The target is a bacterial globin-sensor domain-containing protein, and the binder is an antibody Fv with a heavy and a light chain.

Target sequence: MSKRELKEYLQPLNKKQLQEQILDLYTRFKEVKEFYDFAFNPQENKLLEDCKFKISKEYFPLSGRRAKMRRSVAQNFIRHFKKLGVEPGLIADVMLYHIEIALTYTSEKYIHKEAFYKSMLKSFTEAITYLDQNGIRKDFTSRLTGIVTDVETQNWVGWRSFENQLKNTLQ

Starting antibody, with each chain numbered sequentially from its first residue: VH: QVQLQQSGPGLVKPSGTLSLTCAVSGASISRTSRWSWVRQSPGRGLEWIGGIIIGVRTDYSPSLKSRVTMSVDQPKNQFSLHLTSVTAADTAVYYCARVYNGKTYWGQGTLVTVSS VL: DIQLTQSPSSLSVSVGDRVTITCRASQALDDDLAWYQQKPGKAPKLLLYAVDRLASGVPSRFSGSGSGTDFTLTISSLQPEDFATYYCQHNDGLIFFGGGTKVEIK

Predicted complex (target, then binder):
Amino acid sequence: MSKRELKEYLQPLNKKQLQEQILDLYTRFKEVKEFYDFAFNPQENKLLEDCKFKISKEYFPLSGRRAKMRRSVAQNFIRHFKKLGVEPGLIADVMLYHIEIALTYTSEKYIHKEAFYKSMLKSFTEAITYLDQNGIRKDFTSRLTGIVTDVETQNWVGWRSFENQLKNTLQ
Amino acid sequence: QVQLQQSGPGLVKPSGTLSLTCAVSGASISRTSRWSWVRQSPGRGLEWIGGIIIGVRTDYSPSLKSRVTMSVDQPKNQFSLHLTSVTAADTAVYYCARVYNGKTYWGQGTLVTVSS
Amino acid sequence: DIQLTQSPSSLSVSVGDRVTITCRASQALDDDLAWYQQKPGKAPKLLLYAVDRLASGVPSRFSGSGSGTDFTLTISSLQPEDFATYYCQHNDGLIFFGGGTKVEIK
């Protein structure tokens, strides 16, 4: 079944029949339910607060457990928010927040793993790309500059690459 | 140069509320640092009270959690400590503090006495 | 909750002595152990973090070692300015201090 075939199937349906189809999908599929629930009652502030708290627990766990620092936790939220249609500025906020909470962690602790720093650079590059794609980079100039200053001050492995990413993308 | 300057009353009545403020200069209190309160009583060692990551989370010592709150005034670049229902056991020198990149930043310390 | 037990609680030593202070944790730690020095009437000063990394401006006579539950601060040759109280600290979301070790002149 292609998109074209689906459109042809839907064409002769009346308004009531289309409504019943959408309601049936809503009942059967969790992703459809989540999409419409968000569209009807966005609660974006609560979603961001919950997201940021769960990302922070990767670095500052509550129970004396070791920090896992899993990049995938933030990436899964970002992917989910994109599917929901969350405003791009809020998604960018989460992208940069993840790097900022990692900087808070390294302000107090030392990380030996080079892979950590490479993964943070990748996250920074992805954030800049996202900001440029959505035409909103100017709204985040102060935060981007602050992140570059912090990685330099803390002497992160590869900190010059962060500076280069900020400069090169402007061209 | 980062400096932490404390203010607040040094005398509190039993069952009252201890309130202290830490003003930060030379750095912004941003979410890339954790800002803490620590106390030290006579005959006891250092005791961490709690720490705040701005706009993210606040964590409190389990022994004080039911009586302590912390807050931030970002426009004033300040953070504050409130400890309720104080007793003589809460008499201590209170410090605001930050650890950043292998350095420790402390307020000047405030002796708070709980006395009738 | 994590408990940090320091020993000894006090030491009486002479200038030039090698000083060893231990910190034992109630459960295994990673490299989340720091050492602080405090002189009377002053705020504590960070000496070491991440078990064995010297803080800015700290002399090389101070060293740290350990893993798991057992950690050690060593002063290779005690100087007059090293008479102070020393605390271990664990930082893992919550912060815990050891009870302190007072180093006094003999």

Every structure and every change in binding described here comes from a computational model that scores predicted interfaces; nothing has been measured.

## Trial 1: heavy I53P + heavy N101Q + light D30Q + light G93L

Heavy I53, in CDR-H2, packs against the target's F60, I101 and T104. Heavy N101, in CDR-H3, bonds to the backbones of target S107 and T153 and rests on Q154. Light D30, in CDR-L1, forms a salt bridge with target R66, while light G93, in CDR-L3, only grazes P61.

Predicted binding to the target under the four substitutions together is severely impaired, and the starting antibody remains the current lead. The model finds no reliable placement for this variant, so there are no new contacts to read. Loss of the D30 charge may contribute, but the trial cannot separate the four effects.

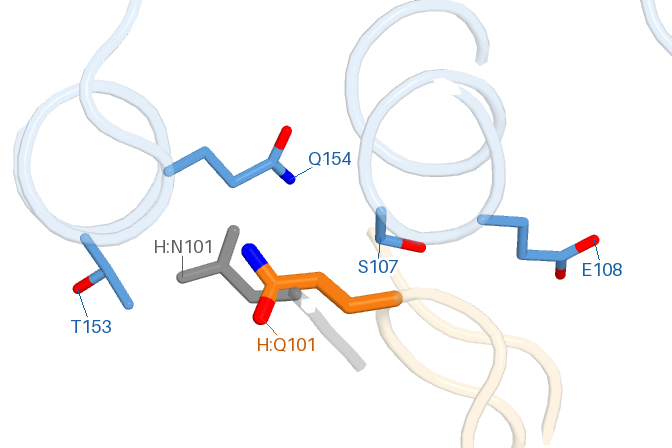
Heavy N101Q beside target S107, E108, T153 and Q154, with the old side chain in gray, the new one in orange and the target's residues in blue. Throughout, dashed lines are the polar contacts of just the one model drawn; only those that persist from model to model count as bonds in the text.

## Trial 2: light D32S

Light D32, in CDR-L1, packs on the target's K109, a loop residue, and forms a salt bridge with it.

Against the target, the D32S form is predicted to perform worse than the current lead, which is retained. Serine still hydrogen-bonds to K109 but has no charge to pair with it. Light D30 takes up that salt bridge as the whole antibody shifts. In the new position, heavy R31 no longer packs on target E100, and heavy T32 loses its hydrogen bond to D150. Those heavy-chain losses are a likelier explanation than the change at K109 alone.

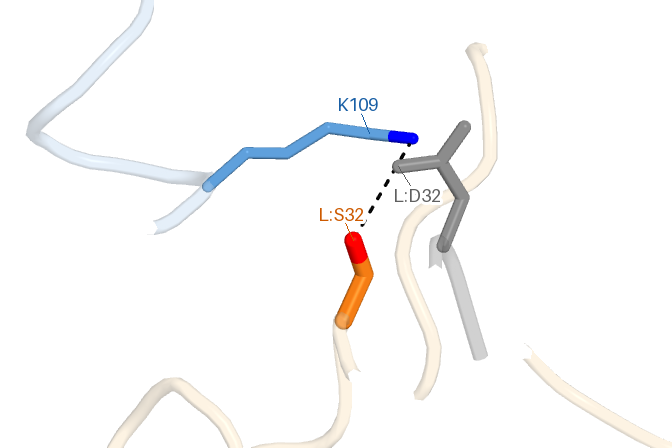
Light D32S beside target K109.

## Trial 3: heavy R31I + heavy I53K + heavy D59G + heavy N101D

Heavy R31, in CDR-H1, makes a salt bridge with target E100 and a backbone hydrogen bond to T104, though it also lies near the like-charged K52 and R143. Heavy I53 and N101 have the contacts described in trial 1. Heavy D59, in CDR-H2, just brushes target L62.

Assuming the antibody acquires all four substitutions, its complex with the target is predicted to be far less stable, and the current lead stands. Again the model gives no dependable arrangement. Isoleucine at heavy 31 cannot form a salt bridge with E100, which is a plausible part of the problem, but no single substitution can be blamed.

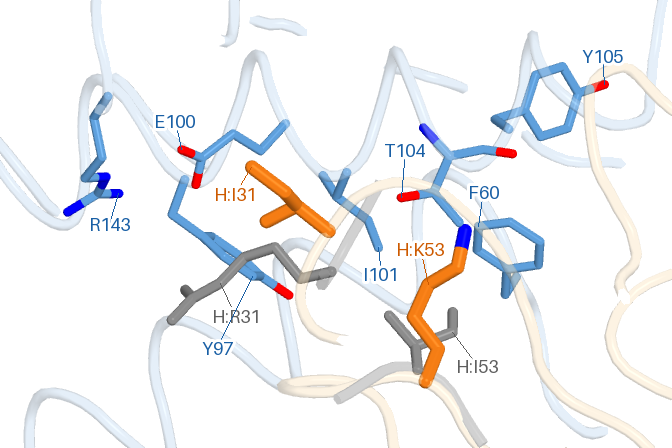
Heavy R31I and I53K, laid onto the earlier design's pose, beside target F60, Y97, E100, I101, T104, Y105 and R143.

## Trial 4: heavy G102R

Heavy G102, in CDR-H3, has no side chain to offer and makes only marginal contact with target S107.

In the G102R variant, the antibody's hold on the target is predicted to be stronger, so heavy R102 is carried forward in a new current lead. The arginine side chain hydrogen-bonds to the backbone of target T106 and packs on E108, while the two backbones pair at S107. Heavy R31 and T32 give up some packing on the helix around E100. The likely gain is a long, polar side chain where there was none.

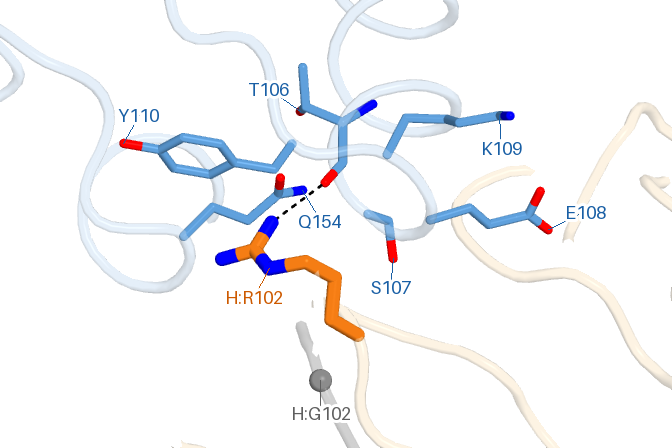
Heavy G102R beside target T106, S107, E108, K109, Y110 and Q154.

## Trial 5: heavy V56I + heavy N101S + light D32N

In the current lead, heavy V56, in CDR-H2, packs on target F60. Heavy N101 bonds to S107 and the T153 backbone and packs on Q154. Light D32 pairs with K109.

These three substitutions within the binding region are predicted to favor binding to the target, and all three join the current lead. Heavy I56 now packs on S56, F60 and I101. Heavy S101 keeps a backbone hydrogen bond to S107 and adds a side-chain one to Q154. Light N32 hydrogen-bonds to the backbone of E108 and still packs on K109. The larger isoleucine probably helps by covering more nonpolar surface, though the trial does not isolate it.

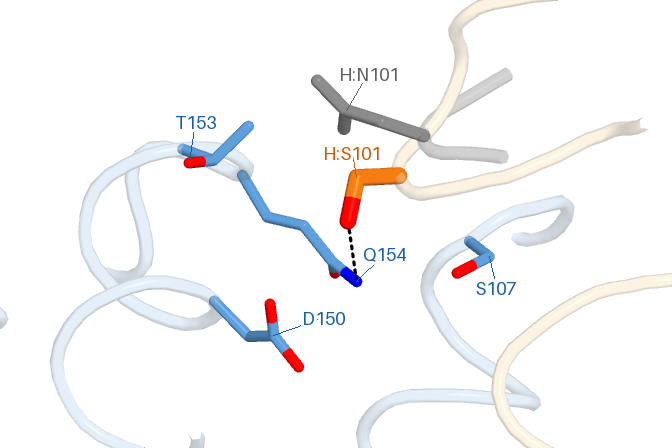
Heavy N101S beside target S107, D150, T153 and Q154.

## Trial 6: heavy V99I

Heavy V99, in CDR-H3, packs against target E108.

Binding to the target under V99I is predicted to be preserved, at about the same level, and the current lead keeps valine. Isoleucine packs on E108 just as valine does. The two side chains are both nonpolar and close in size, which probably explains the small effect.

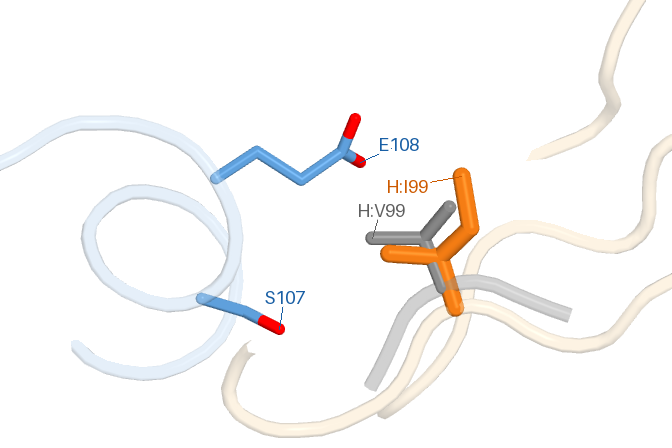
Heavy V99I beside target S107 and E108.

## Trial 7: heavy I53T

Heavy I53 now packs on target F60 and T104.

Against the target, the I53T form is predicted to perform worse than the current lead, which is unchanged. Threonine loses F60 and makes only slight contact with T104 and E108. Heavy R57 also drops its hydrogen bond to the backbone of P61, while light D31 gains a salt bridge with K109. The likely cost is the exchange of a nonpolar side chain for a smaller, more polar one beside an aromatic ring.

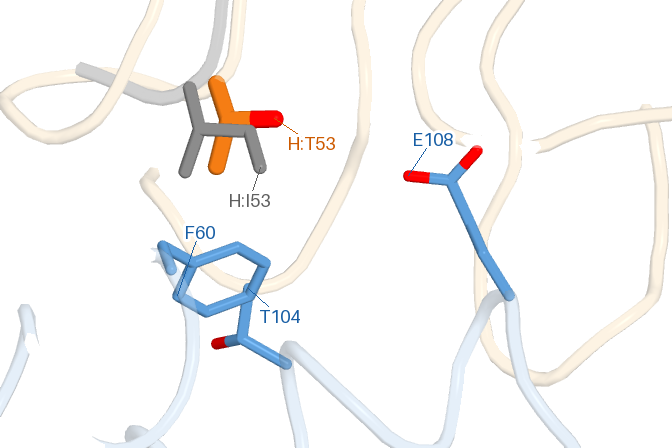
Heavy I53T beside target F60, T104 and E108.

## Trial 8: heavy S101N + heavy R102G + light I95T

Heavy S101 bonds to target S107 and Q154 and packs on T153. Heavy R102 hydrogen-bonds to the backbones of T106 and Q154, as well as pairing with S107. Light I95, in CDR-L3, has no lasting contact with the target.

Assuming the antibody acquires these three substitutions, the complex is predicted to be far less stable, and the current lead holds. Heavy N101 still reaches T153 and Q154 but loses the bond to S107, and heavy G102 merely skims S107. Removing arginine's hydrogen bonds is a reasonable suspect, given trial 4, but its share is not isolated here.

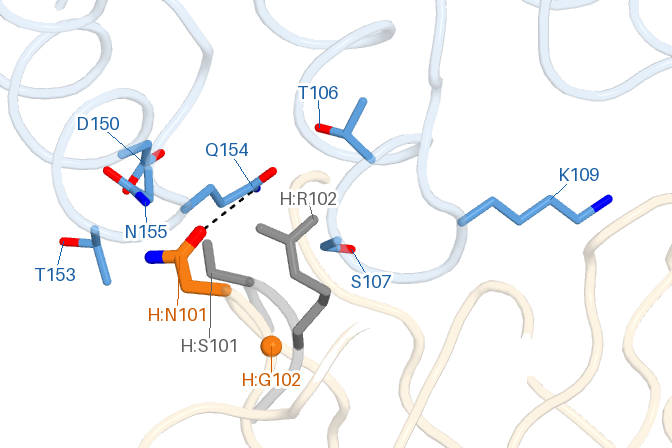
Heavy S101N and R102G beside target T106, S107, K109, D150, T153, Q154 and N155.

## Trial 9: heavy R34S

Heavy R34, in CDR-H1, packs on target E108 and forms a salt bridge with it.

In the R34S variant, the antibody's predicted hold on the target is much weaker, and arginine stays in the current lead. Serine keeps a hydrogen bond to E108, but heavy R57 loses the P61 backbone and light N32 loses the E108 backbone. A neutral, short side chain probably cannot replace the charge pairing with E108.

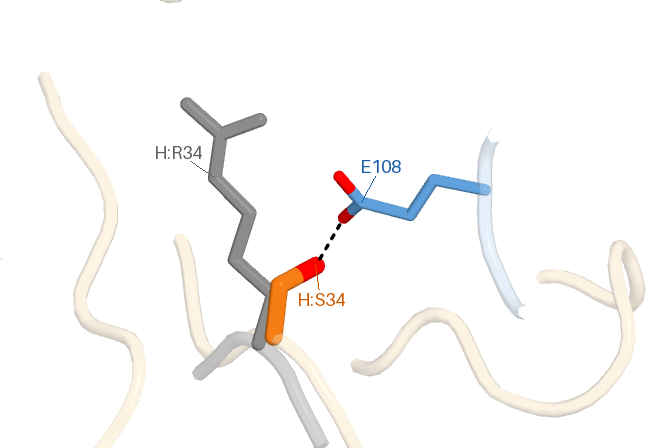
Heavy R34S beside target E108.

## Trial 10: light D31V

Light D31, in CDR-L1, hydrogen-bonds to target H112, a loop residue.

D31V within the binding region is predicted to have a roughly neutral influence on binding, and the current lead keeps aspartate. Valine packs on H112 instead. Several contacts elsewhere disappear, including the light D30 salt bridge with K109, so the contacts do not fully explain why the result is so even. Nonpolar packing may partly stand in for the lost hydrogen bond.

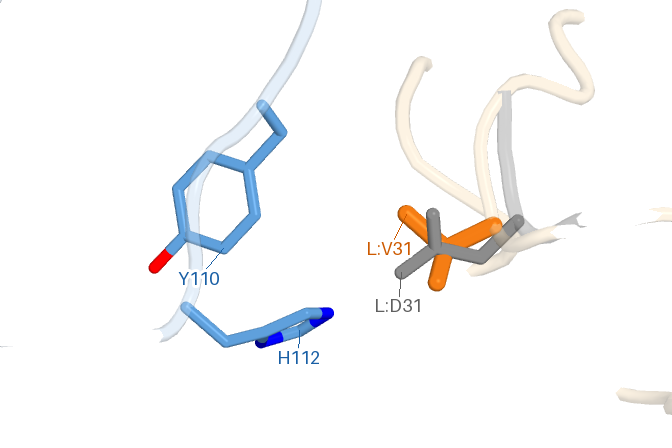
Light D31V beside target Y110 and H112.

## Trial 11: heavy R102G

Heavy R102 bonds to target T106, S107 and Q154, as in trial 8, this time with no other substitution alongside.

Binding to the target under R102G is predicted to be impaired, and the current lead keeps arginine. Glycine has no steady contact with the target, and the neighboring heavy S101 loses its bond to S107. Heavy Y100 picks up packing on S107 and T153. The simplest inference is that these gains do not make up for arginine's lost hydrogen bonds.

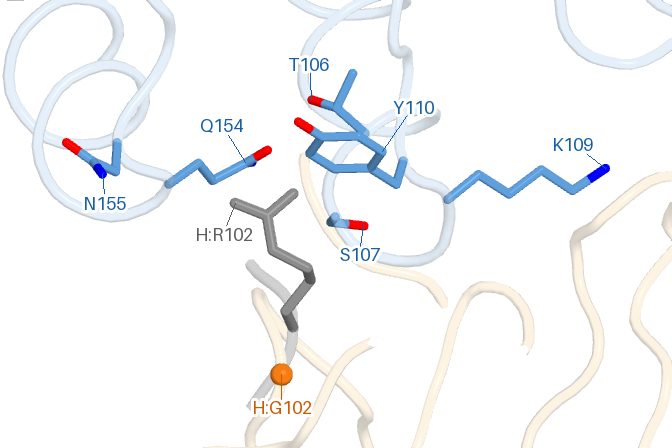
Heavy R102G beside target T106, S107, K109, Y110, Q154 and N155.

## Trial 12: heavy I53L + heavy Y100I + heavy S101Y

Heavy I53 packs on target F60 and T104. Heavy Y100, in CDR-H3, packs on D150 and hydrogen-bonds to it. Heavy S101 bonds to S107 and Q154.

Against the target, the triple variant is predicted to perform far worse than the current lead, which stays in place. Leucine keeps F60 but not T104, and the new residues at 100 and 101 make only glancing contact. Heavy R31 also loses its salt bridge with E100. Isoleucine's side chain cannot hydrogen-bond to D150, a likely contributor among three untested individually.

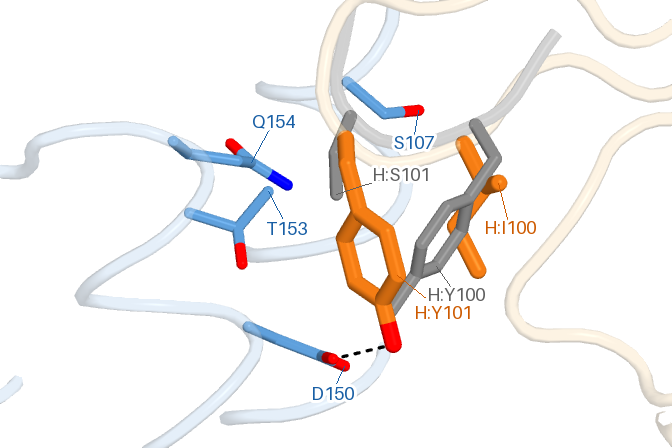
Heavy Y100I and S101Y beside target S107, D150, T153 and Q154.

## Trial 13: heavy T32S + heavy S101N + light D31E + light G93R

Heavy T32, in CDR-H1, lightly touches target T104 and S107. Heavy S101 bonds to S107 and Q154, light D31 bonds to H112, and light G93 has no stable contact.

Assuming the antibody acquires these four substitutions, the complex is predicted to be more stable, and all four enter the current lead. Heavy N101 bonds to S107, Q154 and now D150. Light E31 keeps its hydrogen bond to H112 and also packs on it. Heavy S32 is little changed, and light R93 reaches P61, L62 and G64 only loosely. Light D92 regains a salt bridge with K109. Asparagine's extra polar contact with D150 is a plausible source of the gain, though unproven.

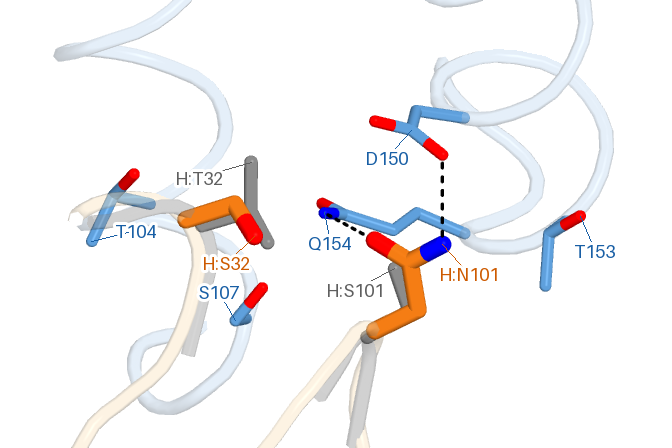
Heavy T32S and S101N beside target T104, S107, D150, T153 and Q154.

## Trial 14: heavy I56Y + light Y49K + light R93L

Heavy I56 packs on target S56, F60 and I101. Light Y49, a framework residue, packs on Y110, and light R93 makes its loose contacts with P61, L62 and G64.

In this variant, the antibody's predicted hold on the target is much weaker, and none of the three substitutions is kept. Heavy Y56 gains F53 but loses I101, light K49 has no steady contact, and light L93 remains marginal. Heavy R31 also loses its salt bridge with E100. Replacing an aromatic residue beside Y110 with a charged one may hurt, but the trial does not single it out.

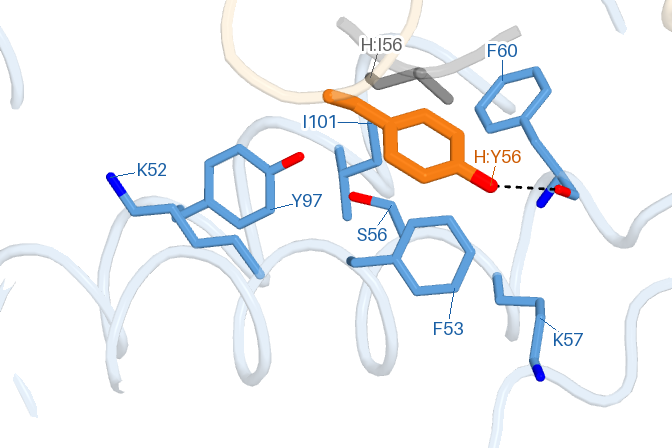
Heavy I56Y beside target K52, F53, S56, K57, F60, Y97 and I101.

## The final design

The best design overall is the one from trial 13, predicted to bind far better than the starting antibody. It differs from the start by heavy T32S, V56I and G102R and light D31E, D32N and G93R; heavy 101 is asparagine again.

Final antibody: VH: QVQLQQSGPGLVKPSGTLSLTCAVSGASISRSSRWSWVRQSPGRGLEWIGGIIIGIRTDYSPSLKSRVTMSVDQPKNQFSLHLTSVTAADTAVYYCARVYNRKTYWGQGTLVTVSS VL: DIQLTQSPSSLSVSVGDRVTITCRASQALDENLAWYQQKPGKAPKLLLYAVDRLASGVPSRFSGSGSGTDFTLTISSLQPEDFATYYCQHNDRLIFFGGGTKVEIK

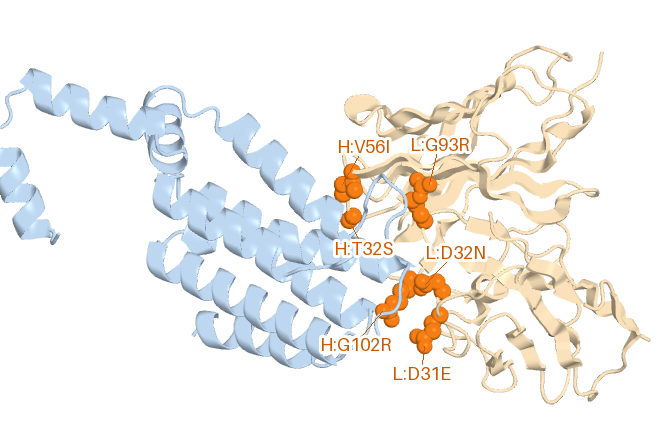
The whole final complex, with the target in pale blue, the antibody in pale orange and the side chains that differ from the start as orange spheres.

## What this target wants from a binder

The predictions rest most firmly on two heavy-chain arginines, each tested alone. R34 needs its positive charge for target E108, since serine's hydrogen bond is not enough. R102 needs a long side chain that can hydrogen-bond to the backbones of T106 and Q154; gaining it helps and losing it hurts.

Around target F60, the predictions favor isoleucine at heavy 53. Threonine alone is worse, and proline, lysine and leucine appear only in variants that lose. Isoleucine also looks suitable at heavy 56, where tyrosine came with a loss, though neither was tested alone. Heavy 99 tolerates valine or isoleucine.

Near S107, D150 and Q154, a small polar residue suits heavy 101. Serine and asparagine both occur in improved variants, while glutamine, aspartate and tyrosine occur only in failed groups. Keeping heavy Y100 for D150 and heavy R31 for E100 is sensible, if less certain.

On the light chain, position 31 is forgiving beside H112, and glutamate is a reasonable choice. At 32, asparagine is acceptable in an improved group, whereas serine alone in the starting antibody is worse. Keeping Y49 against Y110 and D92 against K109 is prudent. Position 93 remains unresolved.

The predictions advise against giving up charge pairs with E108, putting polar or charged groups against F60, and shortening heavy 102.